The target is the anti-sigma factor antagonist from an Acidobacteriota bacterium.

Target sequence: MRIKQRTSGPVVILDLDGRMTRNDGFGTVKAAVAPLLKQGHSQLLLNMANVTYMDSTGIGELVSVFITTRNNHGKLKLVNLTDRMRELFEVAKLVHVFEVFDDEADALQSF

Starting nanobody, numbered sequentially along the chain: EVQLVESGGGVVQPGGSLRLSCVASRIPLGPLIMAWYRQTPGNQRDWLATIYIGGFSVYADSVKGRFTVSRDNAKNTVYLQMNSLRPEDTALYYCRDEDFRYWGQGTLVTVSS

The predicted pose of the binder on its target:
């Protein structure tokens, strides 16, 4: 898992690239988000366009990052799920956890 | 090989409470996403609740605020606490392992006056 950071106004955008699994990429998203929350960033957008796979450990990390953001009075939203990840999100009921957008401009306006 | 066994079903009056248990054998539940479903006669199984690794949980709108899923990894058990039960909650209740997709055999809950 590699992460590139960019901003759009008050929103910090994290471009995720790779896998979120027990054996690959675990802890990377948490490590990127934690400093941003400590620095007072409260509007986080995860770009999922290049996330190719997640297992239950990766799902647990993503849910944990959402909870930590909420507990720090922030909002974390997702954009650009692949068709494969959209199917996984439906099966794992992650649409009940996350706000997911198909377009970055729409996601940015929702904050 | 892997078995999920639900228990705790029974007959209860409207407004009553029950706690269902789901015990696994031959697989640790701790690293798994677990869920509860129910099935009424003539219908497909309906999703009720999911509990993620770390303990966070989500619920179907029909049970939100009345049902609580929890887990005790030391006992290899997932629970469904059901409060404020209604006649429409009458169903066969199943736990499910969302990683390997095993089902239990179900436990019957009847809510009747």

All structures and binding effects described here are computed rather than measured.

## Candidate 1: Y52->L

The binder substitution Y52->L is a large predicted setback against the starting design, the initial reference. In CDR2, Y52 rests against target I59, L94 and V97 and hydrogen-bonds to the backbone of target A92 and K93. The variant has no reliable modelled placement, plausibly because leucine lacks both the ring and the hydroxyl.

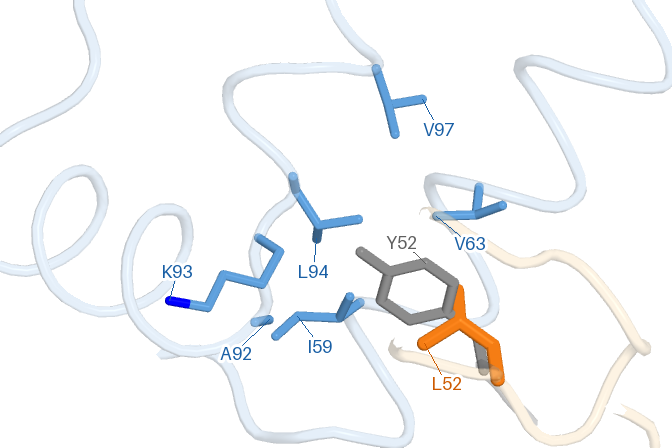
Y52->L near target I59, A92, K93 and L94, with the old side chain gray, the new one orange and target residues blue. The close-ups each come from a single predicted structure, whose polar contacts are dashed; only those that persist from model to model count as bonds in the text.

## Candidate 2: T50->H and I53->F

With T50->H and I53->F, predicted engagement is greatly reduced relative to the reference. Within CDR2, T50 grazes target A92 and K93, and I53 lies against target S56. The candidate cannot be placed with confidence; either larger side chain could crowd the interface.

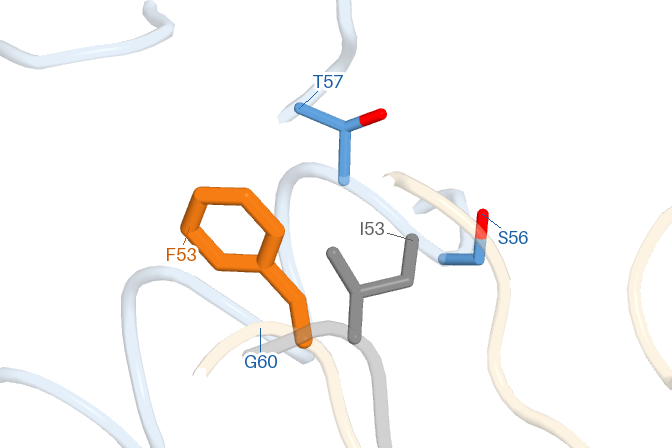
I53->F beside target S56, T57 and G60.

## Candidate 3: P31->V and I53->W

What P31->V and I53->W produce is much weaker predicted binding. P31, in CDR1, only brushes target R22 and S56, but may stiffen its loop, while tryptophan may be too large for the contact I53 makes with S56. Either could explain why no convincing complex emerges.

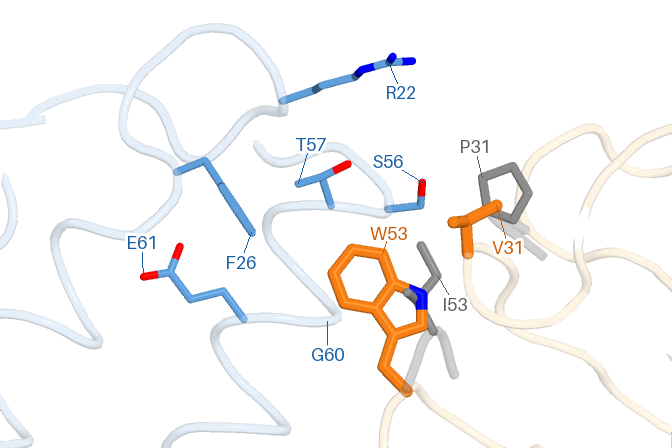
I53->W and P31->V with target R22, F26, S56 and E61.

## Candidate 4: I33->N

I33->N amounts to a severe setback in the predictions. This CDR1 isoleucine sits against target S56 and I59, and the variant has no dependable binding mode. A polar amide is probably a poor cover for the hydrophobic I59, since burying it sacrifices hydrogen bonds to water.

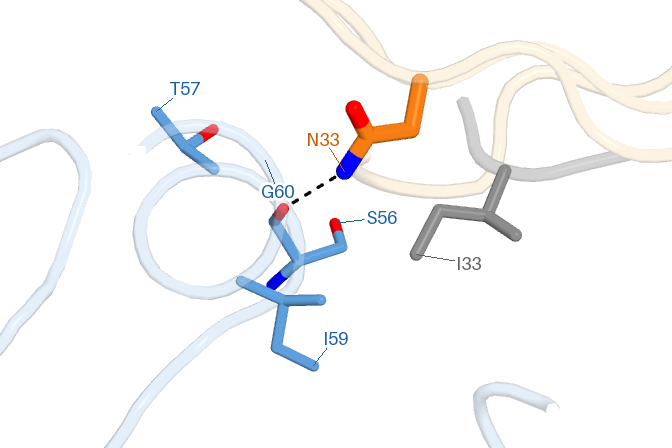
I33->N near target S56 and I59.

## Candidate 5: Y52->V

Under Y52->V, modelled engagement falls far below the reference. No credible complex forms. Valine is shorter still than leucine, and presumably can neither span target I59, L94 and V97 nor replace the hydrogen bonding of tyrosine.

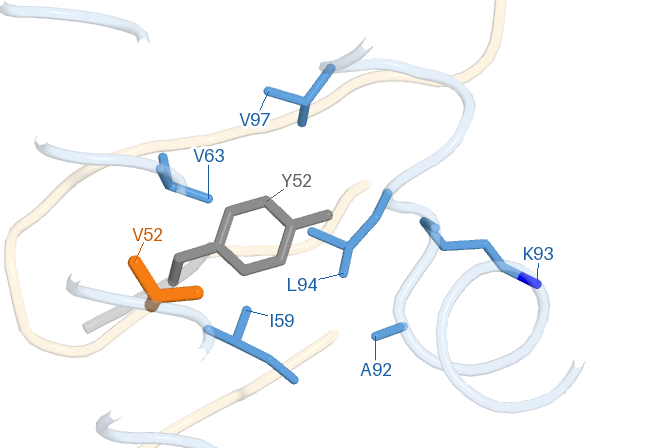
Y52->V laid onto the reference pose, among target I59, L94 and V97.

## Candidate 6: I53->T and F56->Y

Together, I53->T and F56->Y yield tighter predicted binding, and both enter the reference. These CDR2 positions keep their partners: T53 meets target S56, and Y56 lies on target V63, I67 and V97. Threonine may better suit a small polar neighbour, and tyrosine preserves the ring while adding a hydroxyl that could face water. The unchanged contacts do not explain the gain, however, and neither substitution is tested alone.

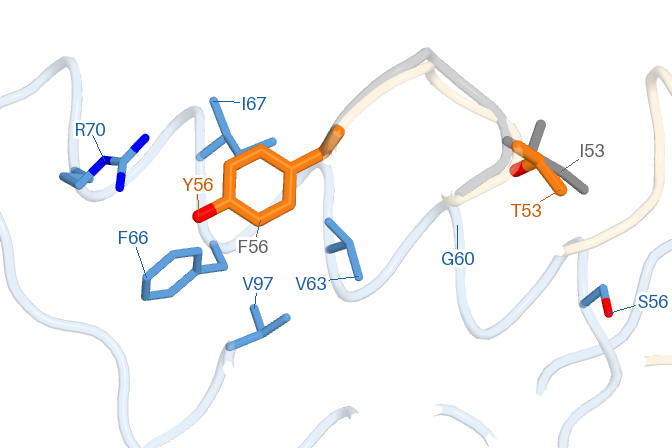
F56->Y and I53->T with target S56, V63, I67 and V97.

## Candidate 7: G54->V

G54->V is a predicted improvement and is carried forward. Glycine at this CDR2 position makes no stable contact, whereas valine settles against target G60 and V63. Having no side chain, G60 leaves a shallow hollow on the target helix, which a compact hydrophobic group appears to fill.

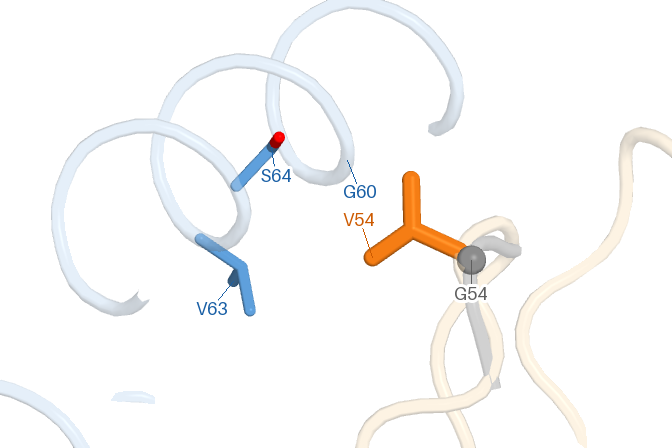
G54->V beside target G60, V63 and S64.

## Candidate 8: Y52->I and D99->N

The effect of Y52->I and D99->N is sharply reduced predicted engagement. In the reference, Y52 now also reaches target V63, and D99 in CDR3 hydrogen-bonds to target S56. The candidate finds no trustworthy placement. Given the leucine and valine results, losing the tyrosine could suffice, leaving the effect of N99 unknown.

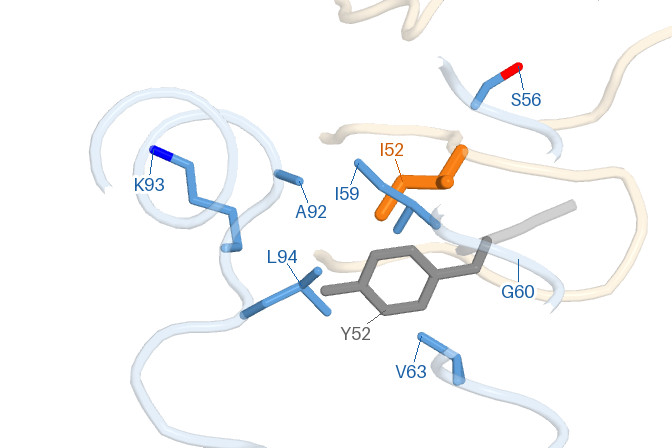
Y52->I among target I59, V63, A92 and L94.

## Candidate 9: I33->L and Y52->R

I33->L with Y52->R gives far weaker computed binding. Both original residues contact target I59, and their replacements leave no well-defined complex. Arginine would bring a charge into a hydrophobic patch, a likely penalty, although the altered branching at binder position 33 may also matter.

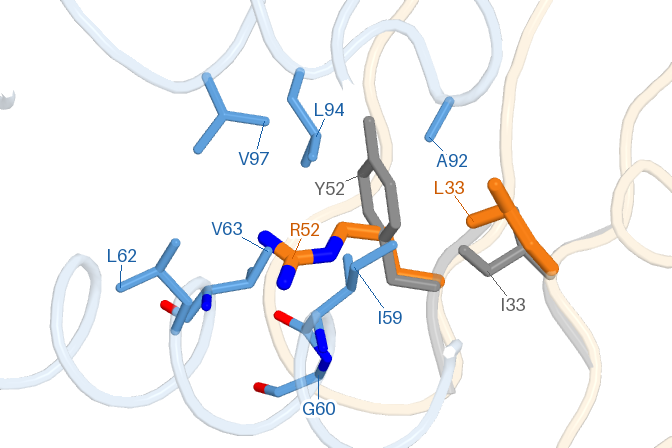
Y52->R and I33->L laid onto the reference pose, near target I59, V63 and L94.

## Candidate 10: G30->S

G30->S is an essentially neutral change in the predictions and is not retained. Neither residue makes a lasting target contact from this CDR1 position, so the added hydroxyl presumably has nothing to engage.

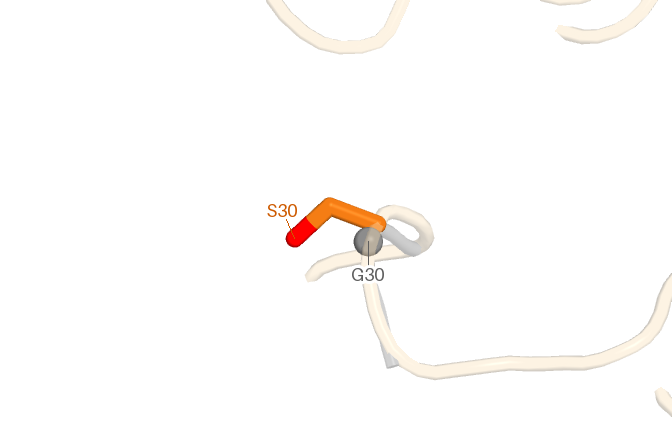
G30->S, with no target residue close enough to be drawn.

## Candidate 11: T50->P and Y56->W

Predicted engagement with T50->P and Y56->W is far below that of the reference. T50 only skims target A92 and K93, but proline could distort the strand leading to binder Y52. Tryptophan enlarges the ring facing target V63, I67 and V97. No reliable complex is obtained, and the two effects cannot be separated.

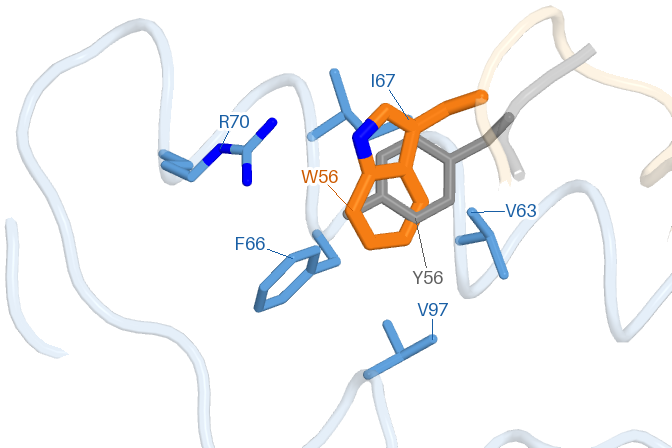
Y56->W near target V63, F66, I67 and V97.

## Candidate 12: S57->G and E98->L

What S57->G and E98->L produce is tighter modelled binding, and the pair joins the reference. In CDR3, E98 makes only glancing contact with target V91, whereas L98 rests on target A92, a nonpolar surface that probably suits leucine better than a carboxylate. Binder position 57 has no consistent contact before or after, but glycine could let CDR2 adjust, so the credit belongs to the pair.

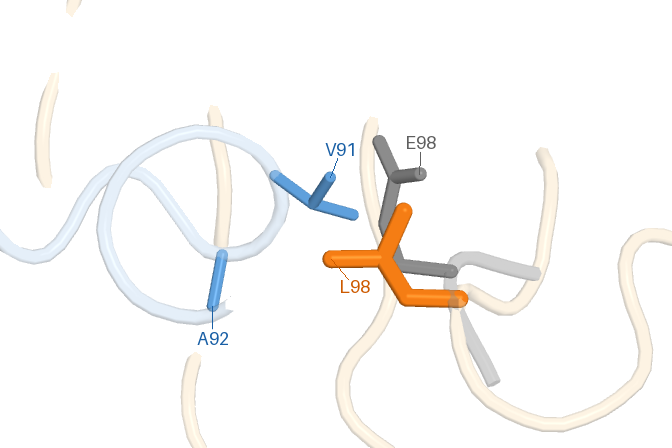
E98->L beside target V91 and A92.

## Candidate 13: P31->E and Y52->S

P31->E with Y52->S represents a major predicted setback. Although glutamate might in principle pair with nearby target R22, the binder cannot be positioned reliably. Serine keeps a hydroxyl, but is probably too short to reach the backbone of target A92 and K93 or to cover the adjacent hydrophobic patch. The share due to E31 is unresolved.

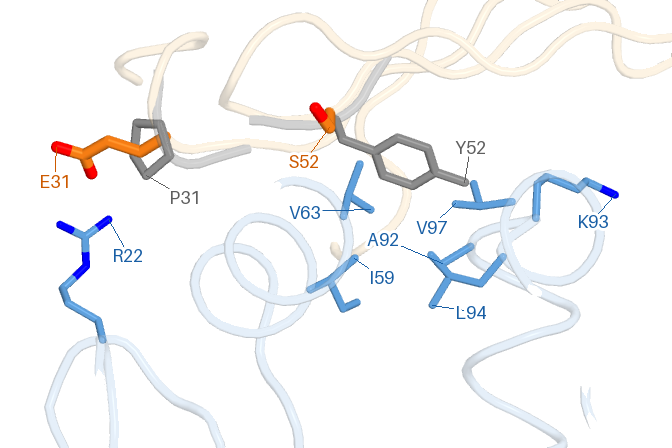
Y52->S and P31->E laid onto the reference pose, with target R22, I59, A92 and K93.

## Candidate 14: T53->N

T53->N leaves predicted engagement comparable to the reference, which keeps threonine. Packing against target S56 gives way to a hydrogen bond to its backbone. The exchange appears roughly even, suggesting that modest polar side chains can serve here in either way.

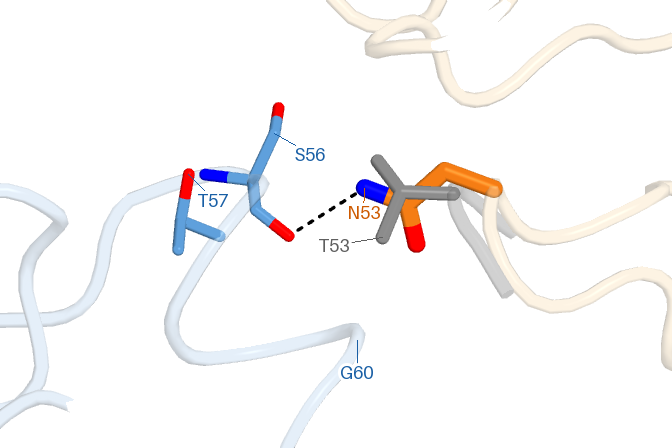
T53->N near target S56, T57 and G60.

## Candidate 15: Y56->W and L98->A

Y56->W and L98->A result in much weaker expected binding. In the reference, Y56 now lies on target V63 and I67; tryptophan keeps both and adds target R70, while binder T50 gains contact with target K93. A98, however, loses the packing on target A92 and merely grazes V91. That loss, an awkward fit of the larger ring, or both may outweigh the new contacts.

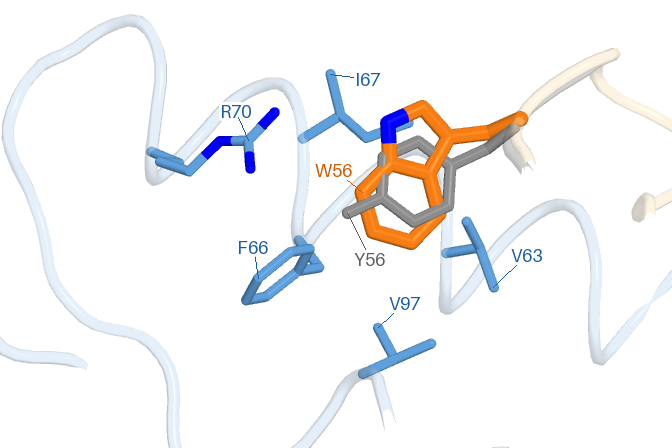
Y56->W with target V63, I67 and R70.

## Candidate 16: Y52->F and L98->I

Y52->F with L98->I is a predicted setback. F52 preserves the contacts with target I59, V63, L94 and V97 but loses hydrogen bonding to the backbone of A92 and K93, while I98 still meets target A92. The missing hydroxyl is a plausible cause, though isoleucine may contribute. The decline is milder than in the other candidates replacing Y52, which suggests that the ring itself helps to hold the complex in place.

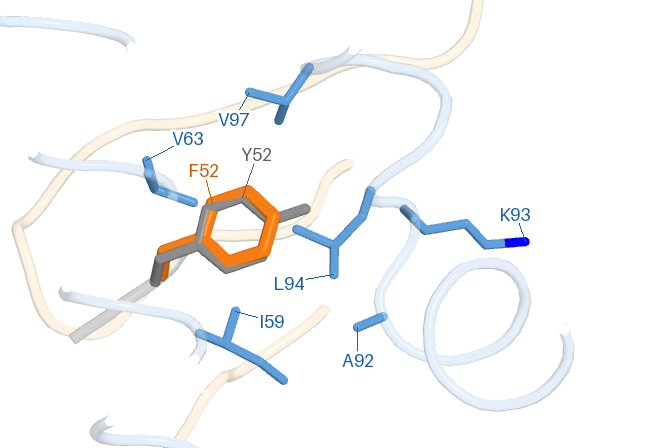
Y52->F among target I59, V63, A92, K93, L94 and V97.

## Candidate 17: T53->E and D99->A

With T53->E and D99->A, computed engagement is reduced relative to the reference. E53 trades packing on target S56 for marginal contact with R22, S56 and T57. D99, by now only brushing target S56, gives way to an alanine with no stable contact, and binder P31 gains a backbone hydrogen bond to the same serine. Glutamate may be too long or too strongly hydrated for this site, but either substitution could be responsible.

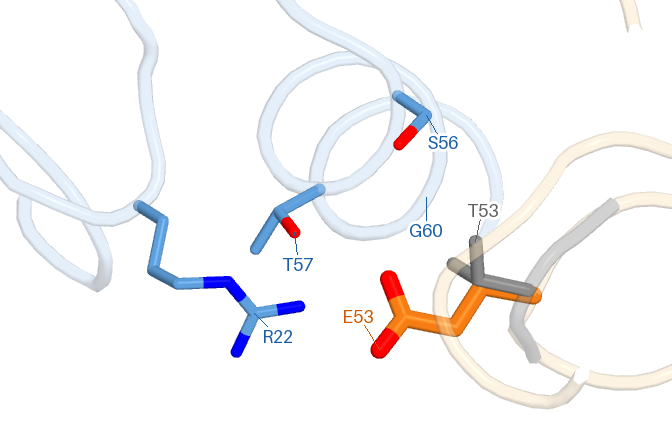
T53->E near target R22, S56 and T57.

## The resulting design and the preferences of the target

The best design is candidate 12, which carries I53->T, G54->V, F56->Y, S57->G and E98->L. Its interface is modelled with confidence, and its predicted binding is far better than that of the starting nanobody.

Final sequence: EVQLVESGGGVVQPGGSLRLSCVASRIPLGPLIMAWYRQTPGNQRDWLATIYTVGYGVYADSVKGRFTVSRDNAKNTVYLQMNSLRPEDTALYYCRDLDFRYWGQGTLVTVSS

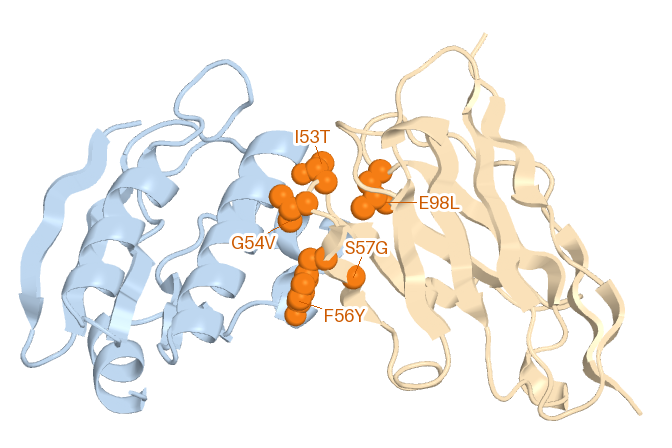
The whole final complex, with the target pale blue, the binder pale orange and side chains that differ from the start as orange spheres.

The predictions favor a binder that covers the largely hydrophobic, helical face of the target with CDR2. At its centre is Y52, whose ring lies on target I59, V63, L94 and V97 while it hydrogen-bonds to the backbone of A92 and K93. Alongside, they favor a compact hydrophobic residue at binder position 54, against target G60 and V63, the only gain traced to a single substitution. Less directly, they support tyrosine at binder position 56 over target V63 and I67, threonine or asparagine at 53 beside target S56, and leucine at 98 against target A92. Binder I33 supplies nonpolar cover for target S56 and I59. The framework completes the interface, with W47 on target K93 and H96 and V58 on H96, although neither is varied.

The predictions argue most clearly against replacing Y52 or putting a polar residue such as asparagine at binder position 33. Aromatic or acidic residues at 53, tryptophan at 56, and replacements of T50, P31 or D99 also warrant caution, though these appear only in paired substitutions.